# Antibody substitutions at the surface of DsrE

The target is DsrE, a small bacterial protein associated with sulfur metabolism.

Target sequence: MKLGIILQSNNPEHIWNALRLAITSLKAEHFVTIFLMNEGVEVDTIDDTEDFDISKKLEKYKQLDGKIFACGTCLKVRGKAKVESCPTSSMEELLKMIEESDKVLVFS

The site is a largely helical surface where lysines and an arginine lie among hydrophobic side chains, with acidic loops nearby. The binder is an antibody Fv, made of paired heavy-chain and light-chain variable domains.

Starting sequences: VH: EVQLVQSGAEVKKPGESLKISCKGSGYTFTEYFIGWVRQMPGKGLEWMGMIFPYKSITRYSEKFKVQVTISADKSISTAYLQWSSLKASDTAMYYCARPDDDTKEYKSYWGQGTLVTVSS VL: DIVMTQTPLSLSVTPGQPASISCRSSQSLTDSKGYAFLHWYLQKPGQSPQLLIYEGSNRASGVPDRFSGSGSGTDFTLKISRVEAEDVGVYYCMQEYKIRYTFGQGTKVEIK

This is the structural model for those sequences.
């Protein structure tokens, strides 16, 4: 199936579990797209902790051909040019992701 | 603690079938790939293939793709390696391994090995 | 499949001397952030393989600091600063790109 994930949180545990589900879904041969919005566009700035290895999980997700996009307006509001190694995208692309996904989950 | 416990040594004749096992404990069996590694006498390690038990997603190396069957029974947390017709060249040590961990520090876990001897 | 090539295939070392093992892959094993999908294992005589170095340069828990890993792209190196008798065995590099695994041929390390 095609799974869409809207990631809105900069809370390390929320990000970590969203990535764990995304990685497990890719292992099960599903297609996964993550759309970063709101605080979620800060994902590349969160330091790994003893409990939450966010940067490793994010790199594993990308290595497994997981797709990830960032809300351009959300970046602009925060004075952030981009999410590292993540294409900047739009509400039209988010709508397309929603229309093409079999299921959509929101982590906030 | 994570453990992989393999079935015992086998002595077989060419043409016989065989199914060896690897039981995982101390973790959620369905969440990780588990794989099989061959080591022929005096030779190096070779990945044969892997299974993701949740949906029995298998990934074989090309060399072993038609020679063995990898399966799992998630109700008893057990992976299997199976031959329909053994050859003398199948004589080897076989390891199961779970090479990835869901923790910050990378960890890998290996079974104790199963020696398979195929001779007349 | 990604091909992993180790050199040398055999190494005879005087105790206390350094050793170096090279591993080359048929394609890059580092991502854009520098994470390496390359690990080093030691198989001591009669034992299952044990992890030494993970992700190119990180020592696994309990591994002495005389072991170090380095490299990027297609070229990786395992170094032993002072070889001890307990270091005897066969050393393997292993790649894990996209959860598809390949070992190098192995490097047998012996004491002179």

All structures and outcomes here are predictions drawn from modeled interfaces, not measurements. Residues are numbered sequentially along each chain, without an antibody numbering scheme.

At the start, the heavy-chain loops CDR-H1 and CDR-H2 lie around target Lys27 and Ala28, while the light chain covers the stretch from target Ser55 to Asp65. Each variant is compared with its parent, the best design up to that point.

## Heavy-chain Tyr54 to Asp

Changing Tyr54 to Asp in CDR-H2 is expected to reduce affinity greatly. The tyrosine rests against target Ala28, whereas the variant cannot be placed reliably. A short, charged side chain is probably a poor substitute for a ring covering a methyl group. Tyr54 stays.

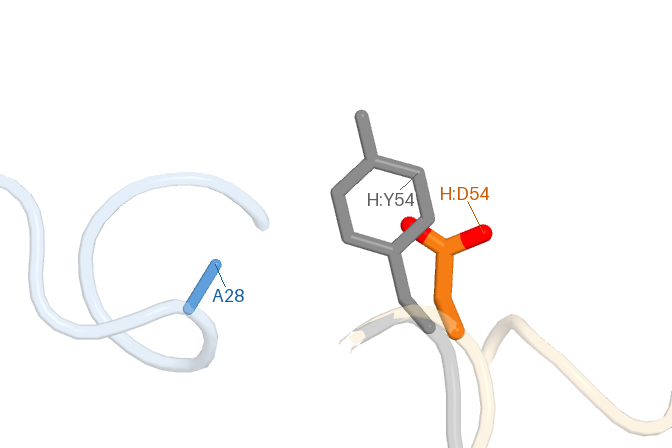
Heavy-chain Tyr54 (gray) to Asp (orange) is overlaid on the parent's pose beside target Ala28 (blue). The close-ups each come from a single predicted structure, whose polar contacts are dashed; a bond that most other predictions lack is treated as absent in the text.

## Heavy-chain Asp102 to Gln

Asp102 to Gln, in CDR-H3, is predicted to be harmful. The aspartate forms salt bridges with target Arg20 and Lys57. The variant's contacts are uncertain, but a neutral amide cannot supply that charge pairing, which may explain the loss. The parent is kept.

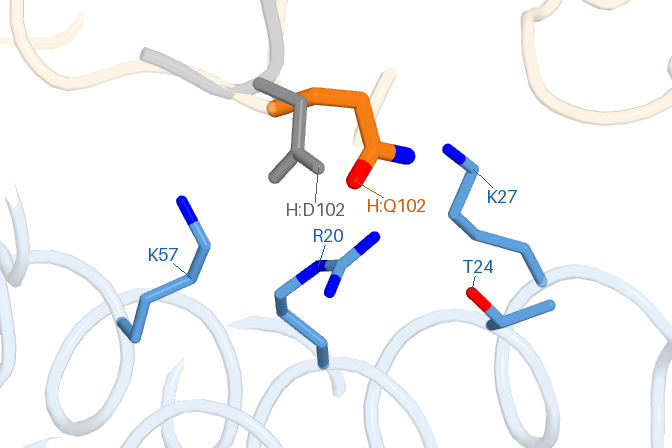
Heavy-chain Asp102 to Gln is shown with target Arg20, Thr24, Lys27 and Lys57.

## Light-chain Ile99 to Trp

Replacing Ile99 with Trp in CDR-L3 is expected to enhance affinity. Isoleucine touches target Lys27, Lys60 and Leu64. Tryptophan keeps these, reaches target Ile23 and Gln63, and hydrogen bonds to the Lys60 backbone. Its broad indole plausibly fills the space between the helices better.

Elsewhere, heavy-chain Asp100 and Asp101 gain salt bridges to target Lys27 and Lys56, respectively, while heavy-chain Asp102 loses its bridge to Arg20. This variant becomes the parent.

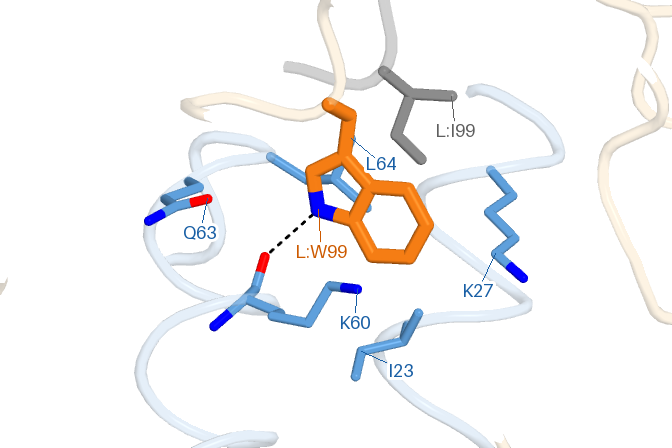
Light-chain Ile99 to Trp appears among target Ile23, Lys27, Lys60, Gln63 and Leu64.

## Light-chain Tyr97 to Trp

Tyr97 to Trp, also in CDR-L3, leaves predicted affinity about the same. Either ring lies against target Gln63. Some contacts shift elsewhere, but the larger ring itself finds no new partner, and the substitution is not carried forward.

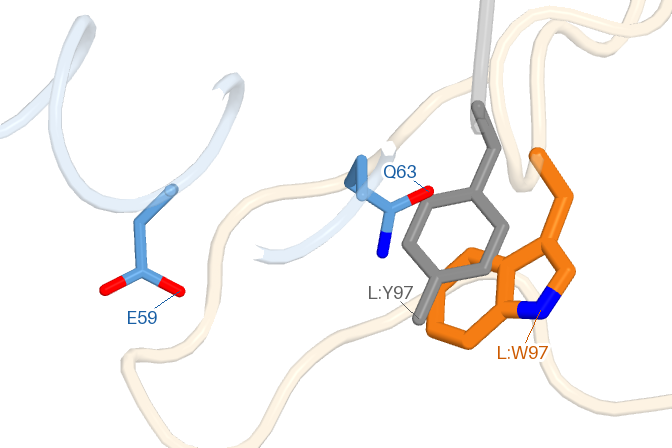
Light-chain Tyr97 to Trp is drawn with target Glu59 and Gln63.

## Heavy-chain Phe52 to Tyr and Ile57 to Asn

With Phe52 to Tyr and Ile57 to Asn together in CDR-H2, the variant is a better predicted binder. The ring at 52 stays against target Lys27 and Ala28 but leaves Thr24. Where Ile57 touches target Ala28 and Glu29, asparagine keeps the Glu29 contact and hydrogen bonds to the Lys27 backbone.

An amide may suit the exposed backbone at this helix end, although the effects of the two substitutions cannot be separated. Both enter the parent.

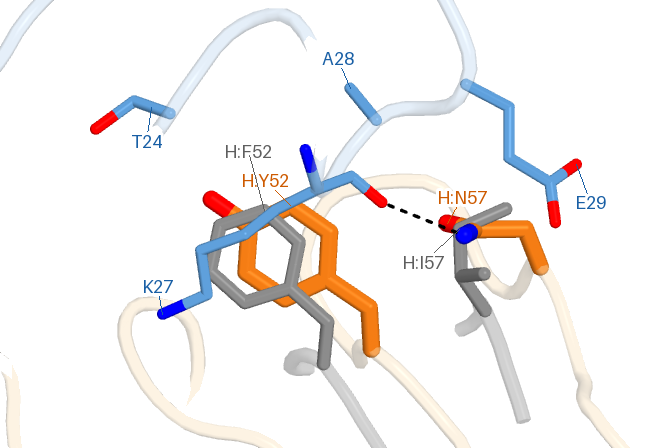
Heavy-chain Phe52 to Tyr and Ile57 to Asn are shown with target Thr24, Lys27, Ala28 and Glu29.

## Light-chain Trp99 to Tyr

The Trp99 to Tyr variant is expected to be a much weaker binder. In the parent, the indole spans target Ile23, Leu26, Lys27, Lys60 and Leu64, but tyrosine retains only Leu64. Since isoleucine also does worse here, the size and shape of tryptophan seem to matter beyond being hydrophobic or aromatic. Trp99 remains.

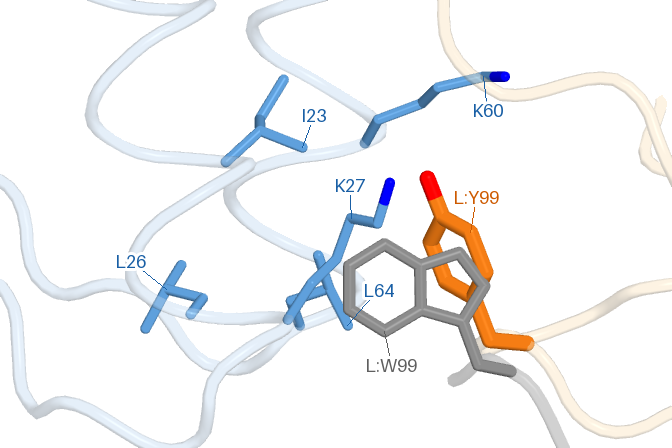
Light-chain Trp99 to Tyr appears with target Ile23, Leu26, Lys27, Lys60 and Leu64.

## Light-chain Tyr97 to Asn

Tyr97 to Asn is predicted to be harmless, though no improvement. A hydrogen bond to target Gln63 replaces the ring's contact with that residue. Tyrosine, tryptophan and asparagine all fare alike, suggesting a tolerant position. The parent keeps tyrosine.

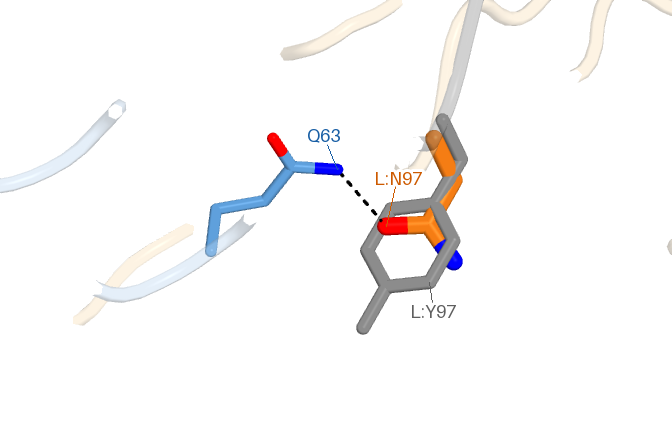
Light-chain Tyr97 to Asn is drawn beside target Gln63.

## Light-chain Glu96 to Trp

Changing Glu96 to Trp in CDR-L3 gives a poorer predicted binder. Glutamate forms a salt bridge with target Lys60, while tryptophan makes no lasting contact with the target. Heavy-chain Asp100 picks up a bridge to that lysine, apparently without making up the loss. Glu96 is retained.

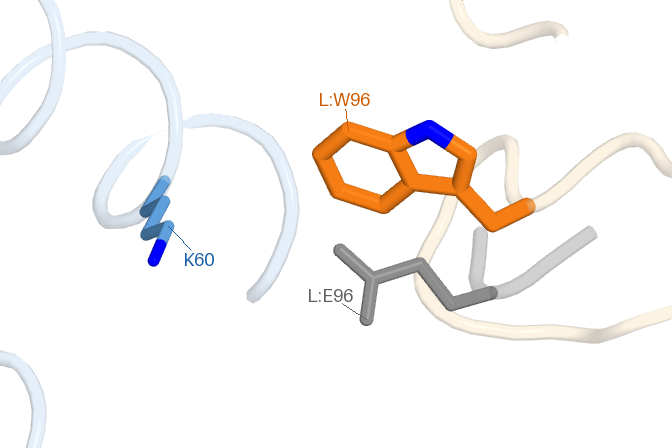
Light-chain Glu96 to Trp is shown near target Lys60.

## Heavy-chain Phe33 to Lys and Asn57 to Trp

Combining Phe33 to Lys in CDR-H1 with Asn57 to Trp in CDR-H2 is predicted to be very harmful. In the parent, Phe33 leans on target Lys27, and Asn57 bonds to that lysine's backbone and touches target Glu29. The variant has no trustworthy modeled arrangement.

The new lysine could repel target Lys27, and the tryptophan could crowd the helix end. Either or both may be responsible, and neither is kept.

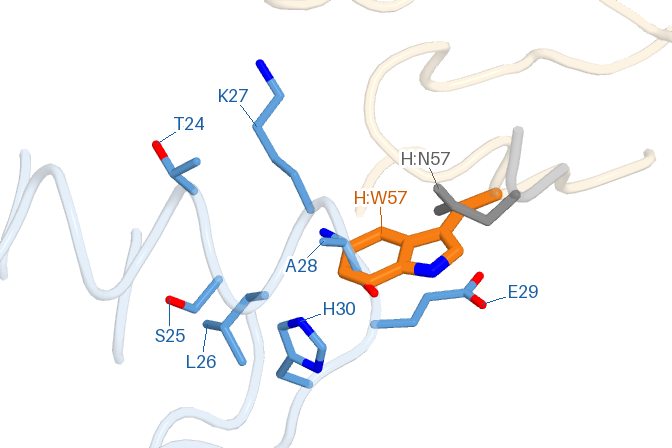
Heavy-chain Asn57 to Trp is overlaid on the parent's pose with target residues Thr24 through His30.

## Heavy-chain Tyr32 to Trp

Predicted affinity is essentially unchanged by Tyr32 to Trp in CDR-H1. Both rings only graze target Lys27, so the added bulk probably has little to act on. The parent stands.

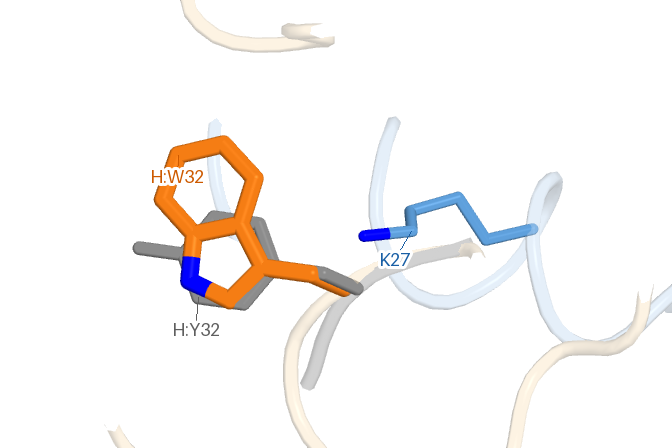
Heavy-chain Tyr32 to Trp appears with target Lys27.

## Heavy-chain Thr103 to Trp and light-chain Ser32 to Tyr

Pairing Thr103 to Trp in CDR-H3 with Ser32 to Tyr in CDR-L1 is expected to reduce affinity. The threonine just brushes target Asp53 and Lys56, and its replacement reaches target Trp16. The serine's hydrogen bond to target Glu59 gives way to a tyrosine contact with target Glu84.

Heavy-chain Lys104 also loses touch with target Asp51 and Asp53. The new ring contacts may not repay what is lost, but neither substitution can be singled out. Both are set aside.

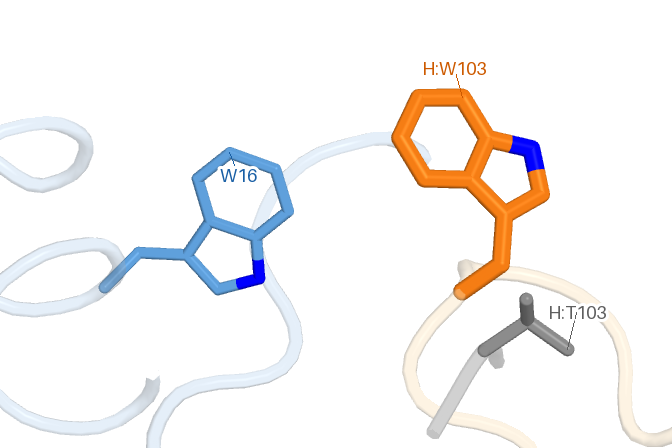
Heavy-chain Thr103 to Trp is drawn with target Trp16.

## Light-chain Glu55 to Gln

Glu55 to Gln, in CDR-L2, makes a far poorer predicted binder. The glutamate forms a salt bridge with target Lys56, and the variant's placement is uncertain. Glutamine has nearly the same size and shape, so the missing charge is the likely cause. Glu55 stays.

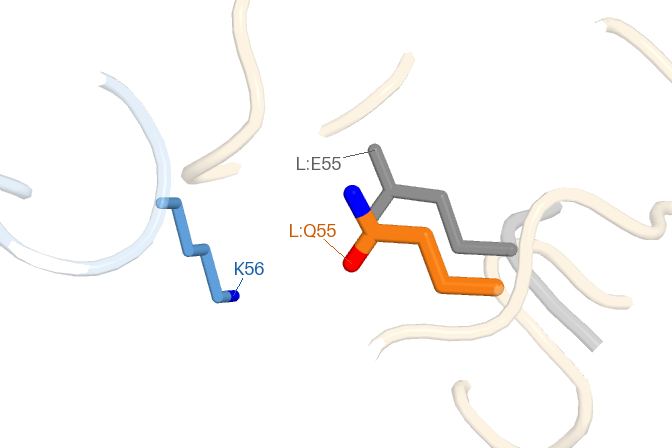
Light-chain Glu55 to Gln is shown beside target Lys56.

## Heavy-chain Asn57 to Asp

Asn57 to Asp is expected to reduce affinity sharply. Asparagine hydrogen bonds to the backbone of target Lys27 and sits against Glu29, while the variant yields no dependable complex. Aspartate lacks the amide's hydrogen bond donor and would put a negative charge near that glutamate, both plausible penalties. The parent keeps Asn57.

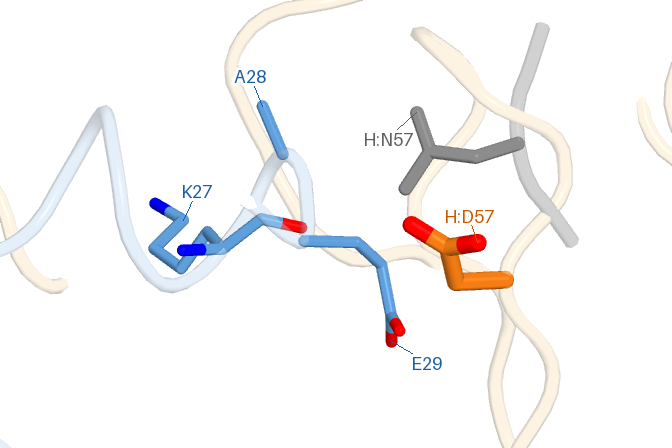
Heavy-chain Asn57 to Asp appears with target Lys27, Ala28 and Glu29.

## Light-chain Phe37 to Trp

Phe37 to Trp, in CDR-L1, is predicted to be helpful. Phenylalanine contacts target Gln63, and tryptophan extends to Lys56 and Lys60 as well. Lysine has a long hydrocarbon stem beneath its charged tip, which probably gives the wider ring useful surface to cover.

Heavy-chain Arg59 also gains hydrogen bonds to the backbone of target Leu26 and Lys27, while heavy-chain Lys104 loses contact with target Asp51 and Asp53. The variant becomes the parent.

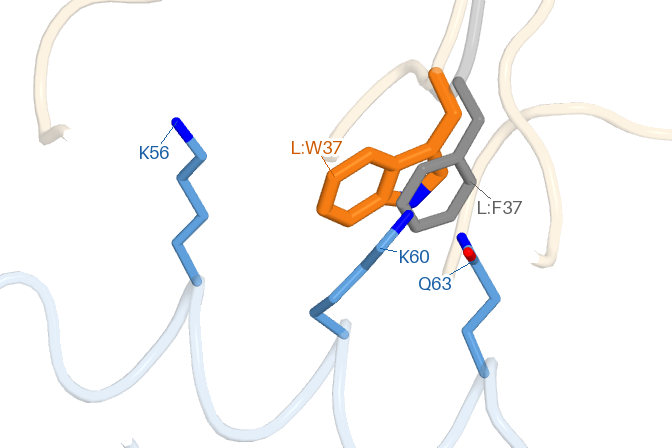
Light-chain Phe37 to Trp is drawn with target Lys56, Lys60 and Gln63.

## Light-chain Glu96 to Trp in the Trp37 parent

In this parent, Glu96 to Trp is expected to give a much weaker binder. The tryptophan now rests on target Lys60 but cannot reproduce the glutamate's salt bridge. Heavy-chain Arg59 loses its bonds to the target backbone, and light-chain Tyr35 loses its hydrogen bond to target Ser55.

New contacts, including a bridge from heavy-chain Asp102 to target Lys60, appear not to compensate. The losses in both parents suggest that charge suits this position better than bulk, and Glu96 stays.

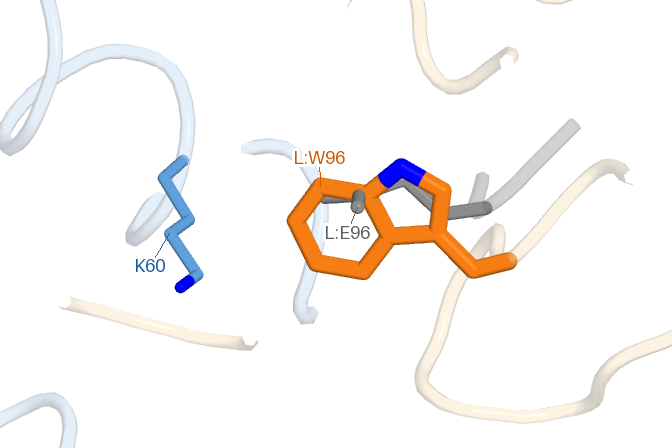
Light-chain Glu96 to Trp is shown with target Lys60.

## What DsrE wants from a binder

The best design carries heavy-chain Phe52 to Tyr and Ile57 to Asn, with light-chain Phe37 to Trp and Ile99 to Trp. It is expected to be a much stronger binder than the starting design, and its interface is modeled with confidence.

Final sequences: VH: EVQLVQSGAEVKKPGESLKISCKGSGYTFTEYFIGWVRQMPGKGLEWMGMIYPYKSNTRYSEKFKVQVTISADKSISTAYLQWSSLKASDTAMYYCARPDDDTKEYKSYWGQGTLVTVSS VL: DIVMTQTPLSLSVTPGQPASISCRSSQSLTDSKGYAWLHWYLQKPGQSPQLLIYEGSNRASGVPDRFSGSGSGTDFTLKISRVEAEDVGVYYCMQEYKWRYTFGQGTKVEIK

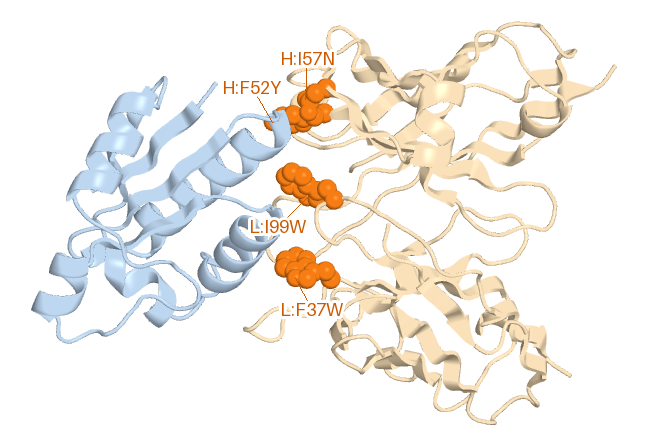
The whole complex shows the target in pale blue and the binder in pale orange, with side chains that differ from the start as orange spheres.

The predictions favor broad rings where the helices offer nonpolar surface. Light-chain Trp99 covers target Ile23, Leu26, Lys27, Lys60 and Leu64, and light-chain Trp37 lies along target Lys56, Lys60 and Gln63. They also favor acidic partners for the target's basic residues: light-chain Glu55 for Lys56, light-chain Glu96 for Lys60, and heavy-chain Asp102 for Arg20.

Around target Lys27 and Ala28, the favored heavy-chain arrangement has rings at 33 and 52 and a neutral hydrogen bond donor at 57, though neither ring is tested alone. Tyrosine is also preferred to aspartate at heavy-chain 54, even though it is not among the final model's contacts. Light-chain 97 and heavy-chain 32 tolerate the substitutions tried.

The predictions argue against neutralizing the paired acids, placing aspartate at heavy-chain 54 or 57, or shrinking light-chain Trp99. They favor added bulk where it widens contact with the helices without replacing a charged partner of the target's lysines.